The target is a DUF1254 domain-containing protein from Desulforapulum autotrophicum.

Target sequence: MPSSIAIFFNAVKIDAFGKLCHHKKPTTIEKQNVVRMNRDTLYSNGVFDFDAAPLTINMPDPGQRFMSLQVIFQDHYTVDVVYAPGLQAYTREKVGTRYAYHIFRTLADPQNLDDLKAANTLQDAIKVE

Starting minibinder sequence: DNFEAFLFSAPEVDRDGNKIRTTVYFVIKDGKRYLRMVEKYTNPNGDSKTTTQWMDLEEMLSQ

All structures and binding outcomes here are computed predictions, so experiments might show something different.

The combination p.Thr22Val/p.Thr52Asn/p.Met55Tyr probably impairs binding. In the starting design, binder Thr22 on strand 2 hydrogen-bonds to target Arg105, while on strand 4 binder Thr52 bonds to target Glu30 and binder Met55 rests against target Cys21 and Asn45. Valine lacks threonine's hydroxyl and tyrosine may crowd its site, but the mutant cannot be placed reliably, so these are guesses. The starting design remains the running best.

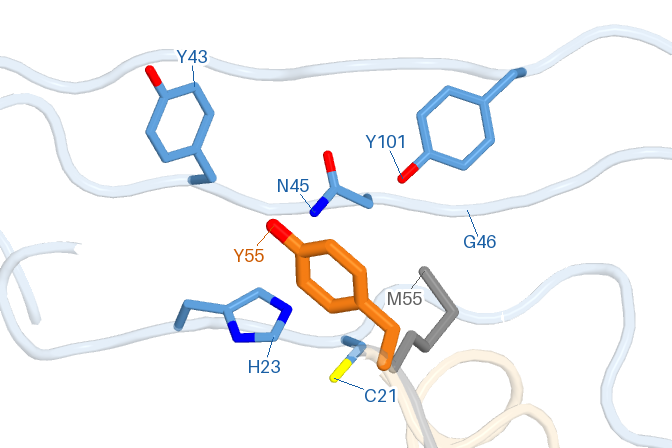
Binder p.Met55Tyr is laid onto the earlier pose, with the old side chain gray, the new one orange, and target residues including Cys21, His23, Tyr43 and Asn45 blue. These views use one predicted model apiece and draw its polar contacts as dashes; the discussion ignores those that don't recur across predictions.

Given p.Phe8Tyr/p.Tyr41Trp/p.Thr50Leu/p.Gln53Ser, the mutant is expected to far surpass the running best in binding the target. The binder shifts, and its residue 8 on strand 1 leaves target Ile5 and Tyr101, stays against Ile72, and reaches Val79 and Gln70. Tyrosine suits this mixed surface, offering a ring for packing and a hydroxyl for the new hydrogen bond to target Gln70. On strand 3, the broader binder Trp41 keeps target Met37 and adds Arg39 and Leu107.

On strand 4, binder Leu50 loses the backbone pairing with target Glu30 and Lys31, and binder Ser53 trades bonds to target His23 and Asn45 for contact with Thr27. No single substitution can take the credit, and all four enter the new running best.

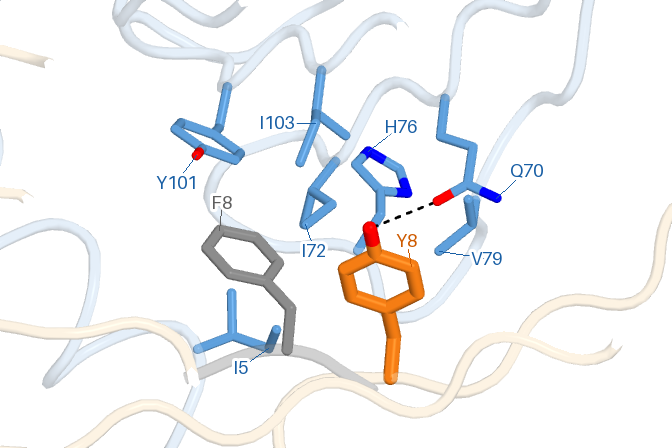
Binder p.Phe8Tyr is shown with target residues including Gln70, Ile72, Val79 and Tyr101.

For the p.Asp14Ser/p.Met37Phe/p.Leu57Val/p.Met60Gln mutant, we'd expect binding to be much weaker than the running best's. Binder Asp14 on strand 1 forms a salt bridge with target Arg39, which serine cannot do. Binder Met37 on strand 3 lies against target Tyr43 and Ile103. In the binder's helix, Leu57 only grazes the target, whereas Met60 covers target Cys21, His22, His23 and Asn45. Lost charge and disturbed packing could both matter, though no dependable structure emerges to tell us.

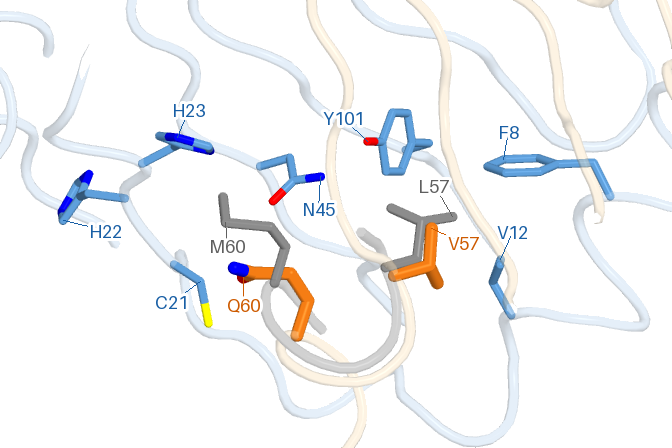
Binder p.Met60Gln/p.Leu57Val is laid onto the earlier pose near target Phe8, Val12, Cys21, His23 and Asn45.

Put simply, p.Met55Phe is predicted to make this binder stick to the target less tightly. Binder Met55 touches target Tyr43, and the phenylalanine adds target His23 and Asn45. Along the same strand, however, binder Thr52 loses its backbone hydrogen bond with target Glu30. Perhaps the rigid ring fits only by disturbing strand 4, a cost that new contacts here and elsewhere do not repay. The running best is unchanged.

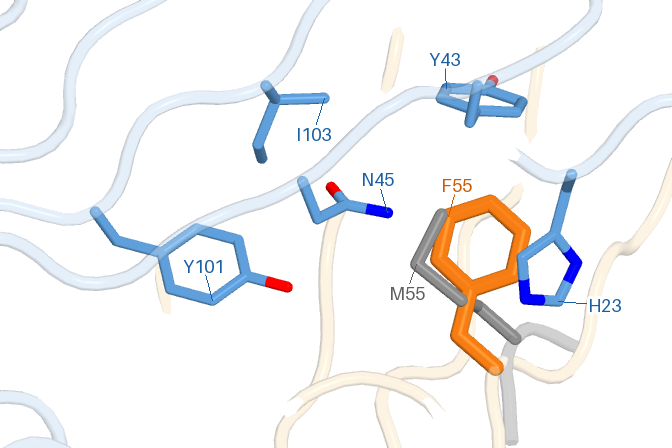
Binder p.Met55Phe is shown beside target His23, Tyr43 and Asn45.

The p.Val13Ala/p.Arg33Met/p.Ser62Ala mutant, built from the running best, is predicted to be by far the weaker binder. Binder Arg33 on strand 3 bonds to the backbone of target Ala11 and pairs with the charge of target Asp15, and methionine's side chain can do neither. Binder Val13 on strand 1 bonds to target Tyr83 through its backbone, and binder Ser62, in a loop, has no lasting contact. Losing the arginine is thus the natural suspect, although the mutant's placement is uncertain.

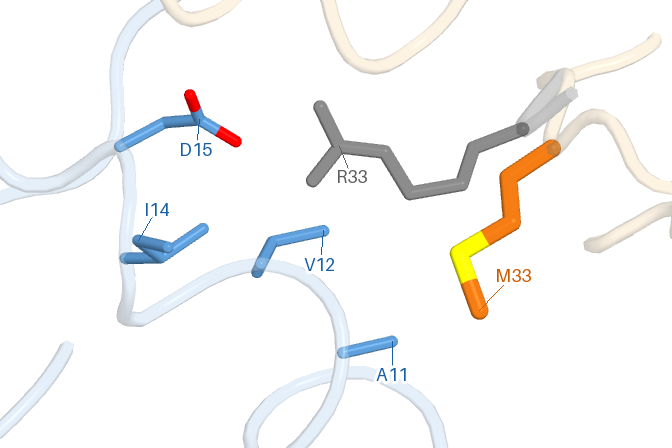
Binder p.Arg33Met is laid onto the earlier pose near target Ala11, Val12, Ile14 and Asp15.

The combination p.Phe3Met/p.Tyr8Phe/p.Lys49Arg/p.Ser53Val probably makes little difference to binding. The pose shifts, with binder Phe8 leaving target Gln70 for a site that includes Phe73, Tyr99 and Tyr101. Binder Met3 on strand 1 only brushes target Ile7, and binder Arg49 on strand 4 loses lysine's bond to the backbone of target Arg39. In exchange, binder Val53 meets target His23 and Tyr43, and the backbone of strand 1 bonds to target His76. Gains and losses seem to cancel, and the mutant is not carried forward.

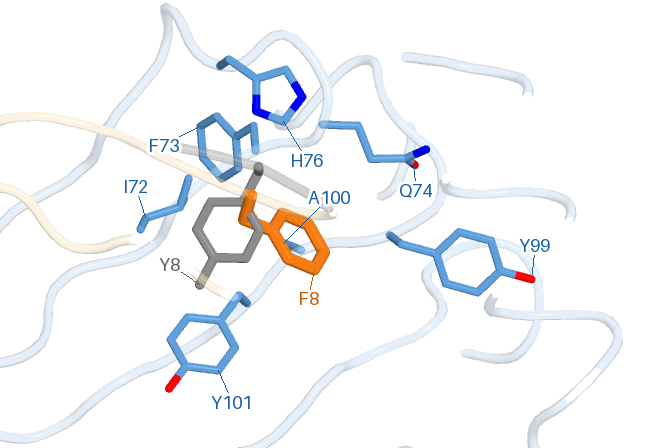
Binder p.Tyr8Phe is shown with the old binder laid onto the new pose, near target Ile72, Phe73, Tyr99 and Tyr101.

Given p.Phe6Ser/p.Asn18Tyr/p.Arg33Leu/p.Glu39Asn, the mutant is expected to fall far short of the running best in binding. Binder Glu39 on strand 3 hydrogen-bonds to target Thr41 and Tyr43 and forms a salt bridge with target Arg105. Neutralizing it along with binder Arg33 removes that strand's charge pairing, which may explain why no convincing complex is found. Binder Phe6 on strand 1 bonds to target Ser4 only through its backbone, and binder Asn18 on strand 2 scarcely reaches target Arg39, but their replacements could contribute too.

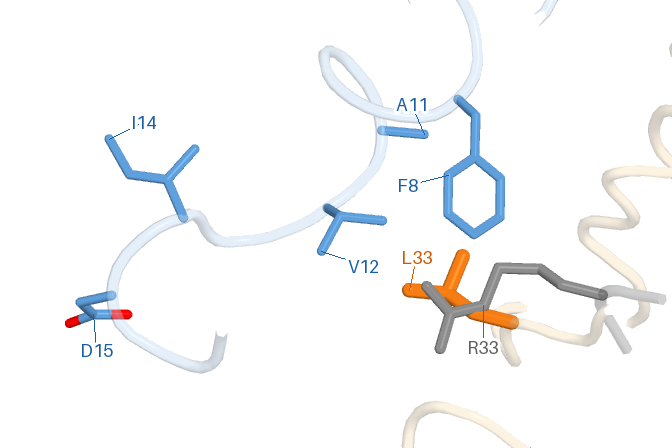
Binder p.Arg33Leu is shown near target Phe8, Ala11 and Asp15.

For the p.Ile20Trp/p.Phe26Val/p.Met37Arg/p.Leu50Lys mutant, we'd expect far weaker binding than the running best's. On strand 2, binder Ile20 leans on target Phe66, and binder Phe26 covers Phe8 and Ala11 of a target helix. The substitutions enlarge the former, shrink the latter, and put a charge where binder Met37 meets target Tyr43 and Ile103. Binder Leu50 has little contact to lose. Spoiled hydrophobic packing is plausible, but the new contacts cannot be resolved.

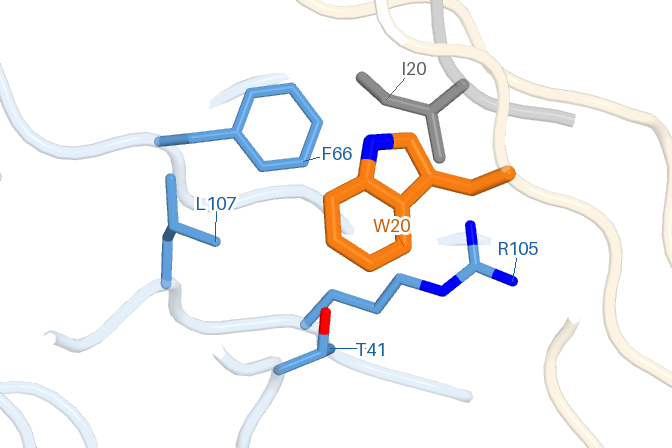
Binder p.Ile20Trp is shown with target Thr41, Phe66, Arg105 and Leu107.

Put simply, p.Met55Leu is predicted to make this binder stick more tightly. Binder Leu55 keeps target Tyr43 and adds His23, without the loss of backbone pairing seen with phenylalanine. A compact, branched side chain seems to fit between these rings better than an aromatic one. Elsewhere some packing is lost, while binder Glu59 gains a hydrogen bond to target His23 and binder Lys49 to the backbone of target Met37. This mutant becomes the running best.

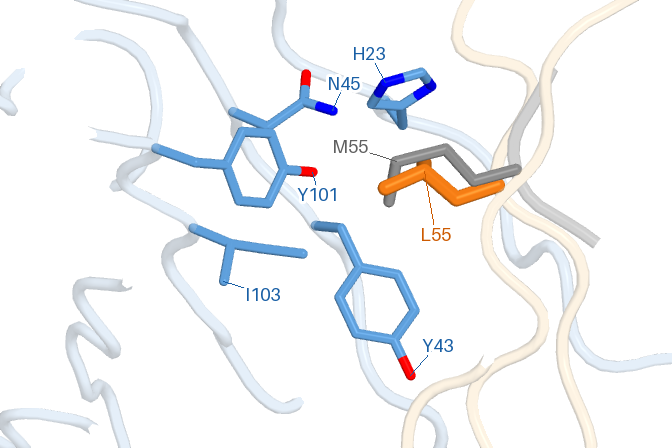
Binder p.Met55Leu is shown beside target His23, Tyr43 and Asn45.

The p.Ala5Val/p.Glu39Asp/p.Lys49Arg mutant, built from the running best, is modelled as the stronger binder. On strand 1, binder Val5 settles against target Ser4, which the smaller alanine hardly reaches. Binder Asp39 lets go of target Thr41 but keeps the bond to Tyr43 and the salt bridge with Arg105, so a shorter acid appears sufficient. Binder Arg49 gives up lysine's bonds to the backbone of target Met37 and Arg39. These contacts do not readily explain the gain, but all three substitutions join the running best.

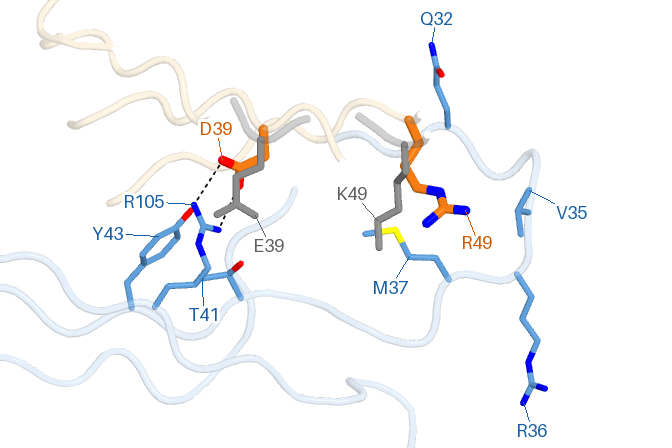
Binder p.Lys49Arg/p.Glu39Asp is shown with target Gln32, Met37, Thr41, Tyr43 and Arg105.

The combination p.Phe6Tyr/p.Thr51Tyr/p.Leu55Val/p.Asp56His probably impairs binding. On strand 4, binder Thr51 sits against target Thr28 and Met37, whereas the bulkier tyrosine meets target Lys31 instead. Binder Val55 still touches target His23 and Tyr43, binder Tyr6 keeps its backbone bond, and binder residue 56 stays at the fringe of target His23. Repacking along strand 4, or a looser fit from the shorter valine, could be responsible. The mutant is set aside.

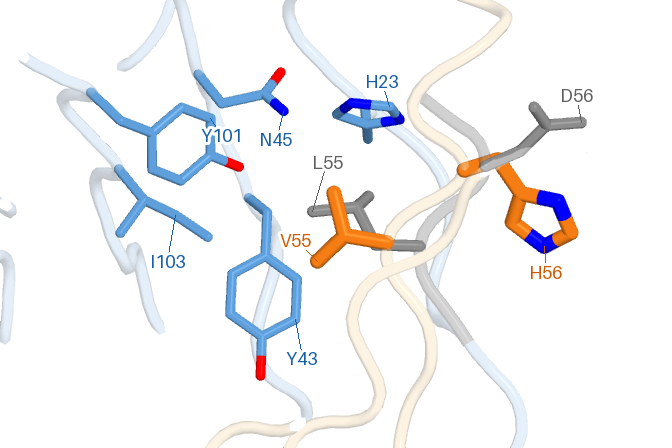
Binder p.Leu55Val/p.Asp56His is shown beside target His23, Tyr43 and Asn45.

Given p.Pro11Ala/p.Ile20Arg/p.Ser53Gly/p.Trp54Phe, binding is expected to fall far below that of the running best. Binder Ile20 now lies against target Arg105, so arginine there would bring like charges together. On strand 4, binder Ser53 bonds to target Thr28 and binder Trp54 covers target Ile29, and glycine and a smaller ring could loosen that stretch. Binder Pro11 on strand 1 only skims target Val81 and Tyr83. Without a trustworthy pose, these explanations remain conjecture.

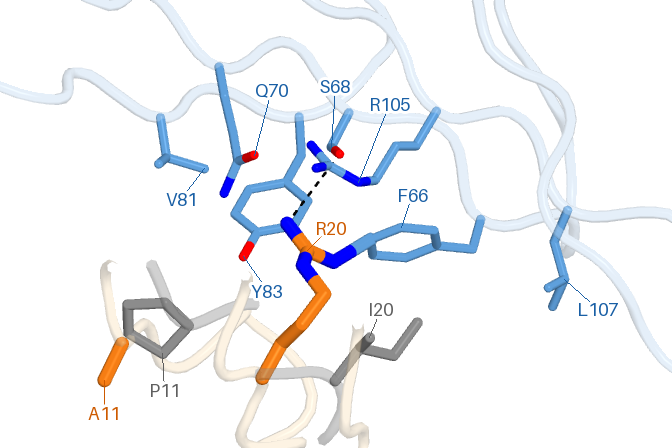
Binder p.Ile20Arg/p.Pro11Ala is shown with target Phe66, Val81, Tyr83 and Arg105.

For the p.Phe6Arg mutant, we'd expect weaker binding than the running best's. The backbone of binder residue 6 bonds to target Ser4 with either side chain, and binder Met37 even gains contact with target Ile103. The contacts do not explain the decline, and phenylalanine stays.

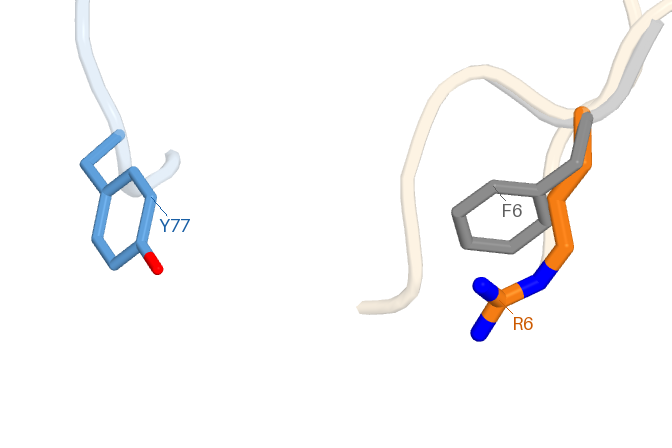
Binder p.Phe6Arg is shown near target Tyr77.

Put simply, p.Arg33Gln is predicted to loosen this binder's hold on the target. Binder Gln33 still bonds to the backbone of target Ala11 and also rests against that residue, but it cannot form the salt bridge with target Asp15. Because this substitution comes alone, it suggests that the positive charge matters, in keeping with the earlier mutants carrying methionine or leucine here. Arginine stays.

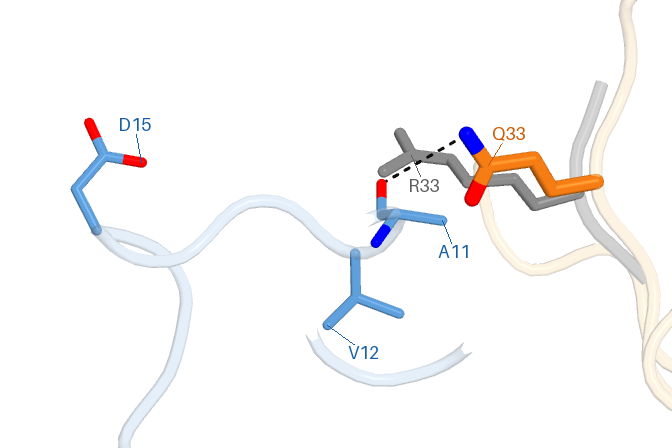
Binder p.Arg33Gln is shown with target Ala11, Val12 and Asp15.

The p.Phe3Met/p.Phe6His/p.Met37Leu mutant, built from the running best, is computed to be the weaker binder. Binder Met3, His6 and Leu37 keep the same partners, target Ile7, Ser4 and Tyr43 respectively, although binder Ala10 slips off target Val79. So small a change leaves the cause unclear, and none of the substitutions is kept.

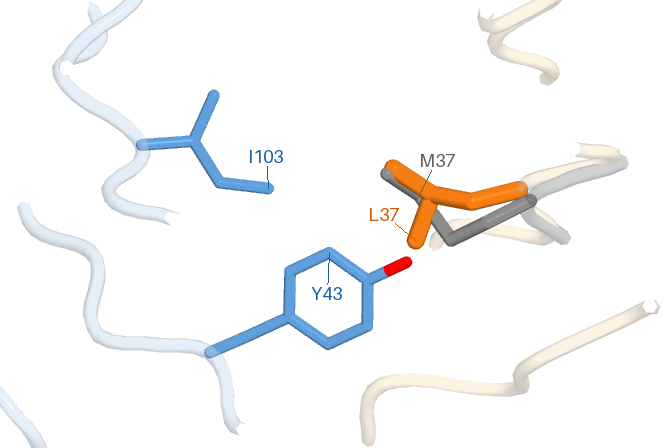
Binder p.Met37Leu is shown beside target Tyr43 and Ile103.

The combination p.Ala10Pro/p.Trp41Arg/p.Ser53Tyr/p.Leu61Phe probably impairs binding severely. Proline removes a backbone hydrogen-bond donor from strand 1, where binder Ala10 meets target Val79. Replacing binder Trp41 swaps a broad ring against target Arg39 and Leu107 for a potentially repulsive charge. Bulky rings also replace binder Ser53, beside target Thr27, and the binder helix's Leu61, beside target Val12 and Asp15. Any of these might explain why the mutant finds no well-defined position.

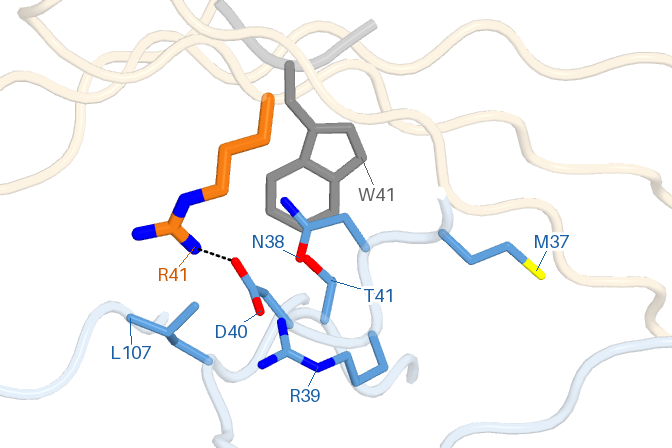
Binder p.Trp41Arg is shown with target Met37, Arg39 and Leu107.

Given p.Tyr8Phe/p.Leu50Thr/p.Ser53Gln, the mutant is expected to fall short of the running best in binding. All three restore starting residues. Binder Phe8 stays against target Ile72 and Val79 but loses the bond to Gln70. The backbone pairing of binder residue 50 moves from target Gln32 to Lys31, and binder Gln53 bonds to target Thr27 and Thr41 instead of Thr28, while binder Trp54 loses target Ile29. Either the missing hydroxyl or the rearranged strand 4 could account for the decline.

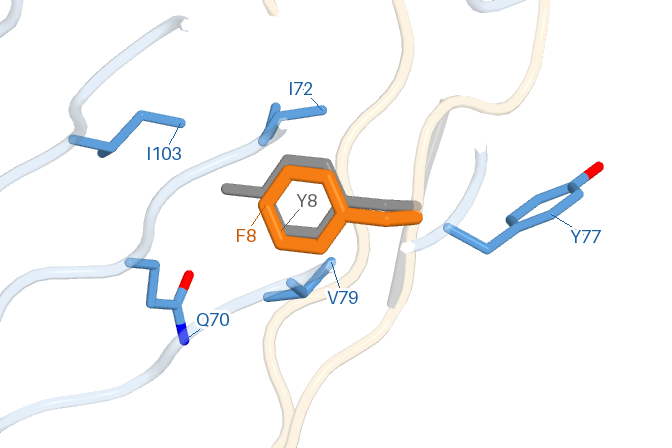
Binder p.Tyr8Phe is shown with target Gln70, Ile72, Val79 and Ile103.

The best design overall is p.Ala5Val/p.Phe8Tyr/p.Glu39Asp/p.Tyr41Trp/p.Lys49Arg/p.Thr50Leu/p.Gln53Ser/p.Met55Leu. It is predicted to bind far better than the starting design, with a confidently modelled interface.

Final sequence: DNFEVFLYSAPEVDRDGNKIRTTVYFVIKDGKRYLRMVDKWTNPNGDSRLTTSWLDLEEMLSQ

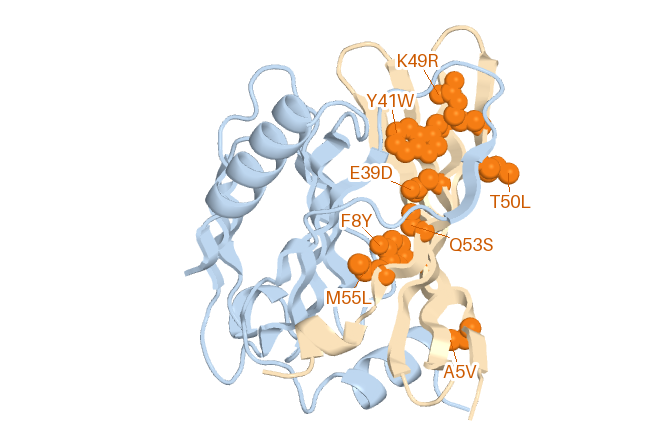
The whole final complex shows the target in pale blue and the binder in pale orange, with side chains that differ from the start as orange spheres.

The predictions favor a binder that answers this target's charges. Binder Arg33 pairs with target Asp15, binder Glu12 and Asp39 with target Arg105, and binder Asp14 with target Arg39. Of these, Arg33 has the most direct support, since even a glutamine that keeps its hydrogen bond lowers predicted binding.

For packing, the predictions favor a medium-sized aliphatic side chain at binder position 55, against target His23 and Tyr43, where leucine outperforms methionine and phenylalanine falls behind both. They also favor binder Tyr8 beside target Gln70 and Ile72, and binder Trp41 against target Arg39 and Leu107, although these arrive as part of a group and a mutant with Phe8 draws level in another pose. Hydrophobic binder Phe3, Leu7, Phe26 and Leu61 cover the target's N-terminal helical region, while strand 4, with a small serine at position 53, pairs its backbone with target Ile29, Glu30 and Gln32.

The predictions argue against an aromatic ring at binder position 55, a neutral residue at 33 and arginine at 6. More tentatively, because the evidence comes from combined substitutions, they discourage neutralizing the binder's acids at 14 and 39, or putting positive charges at 20, 37 and 41, where the best design offers the target hydrophobic side chains.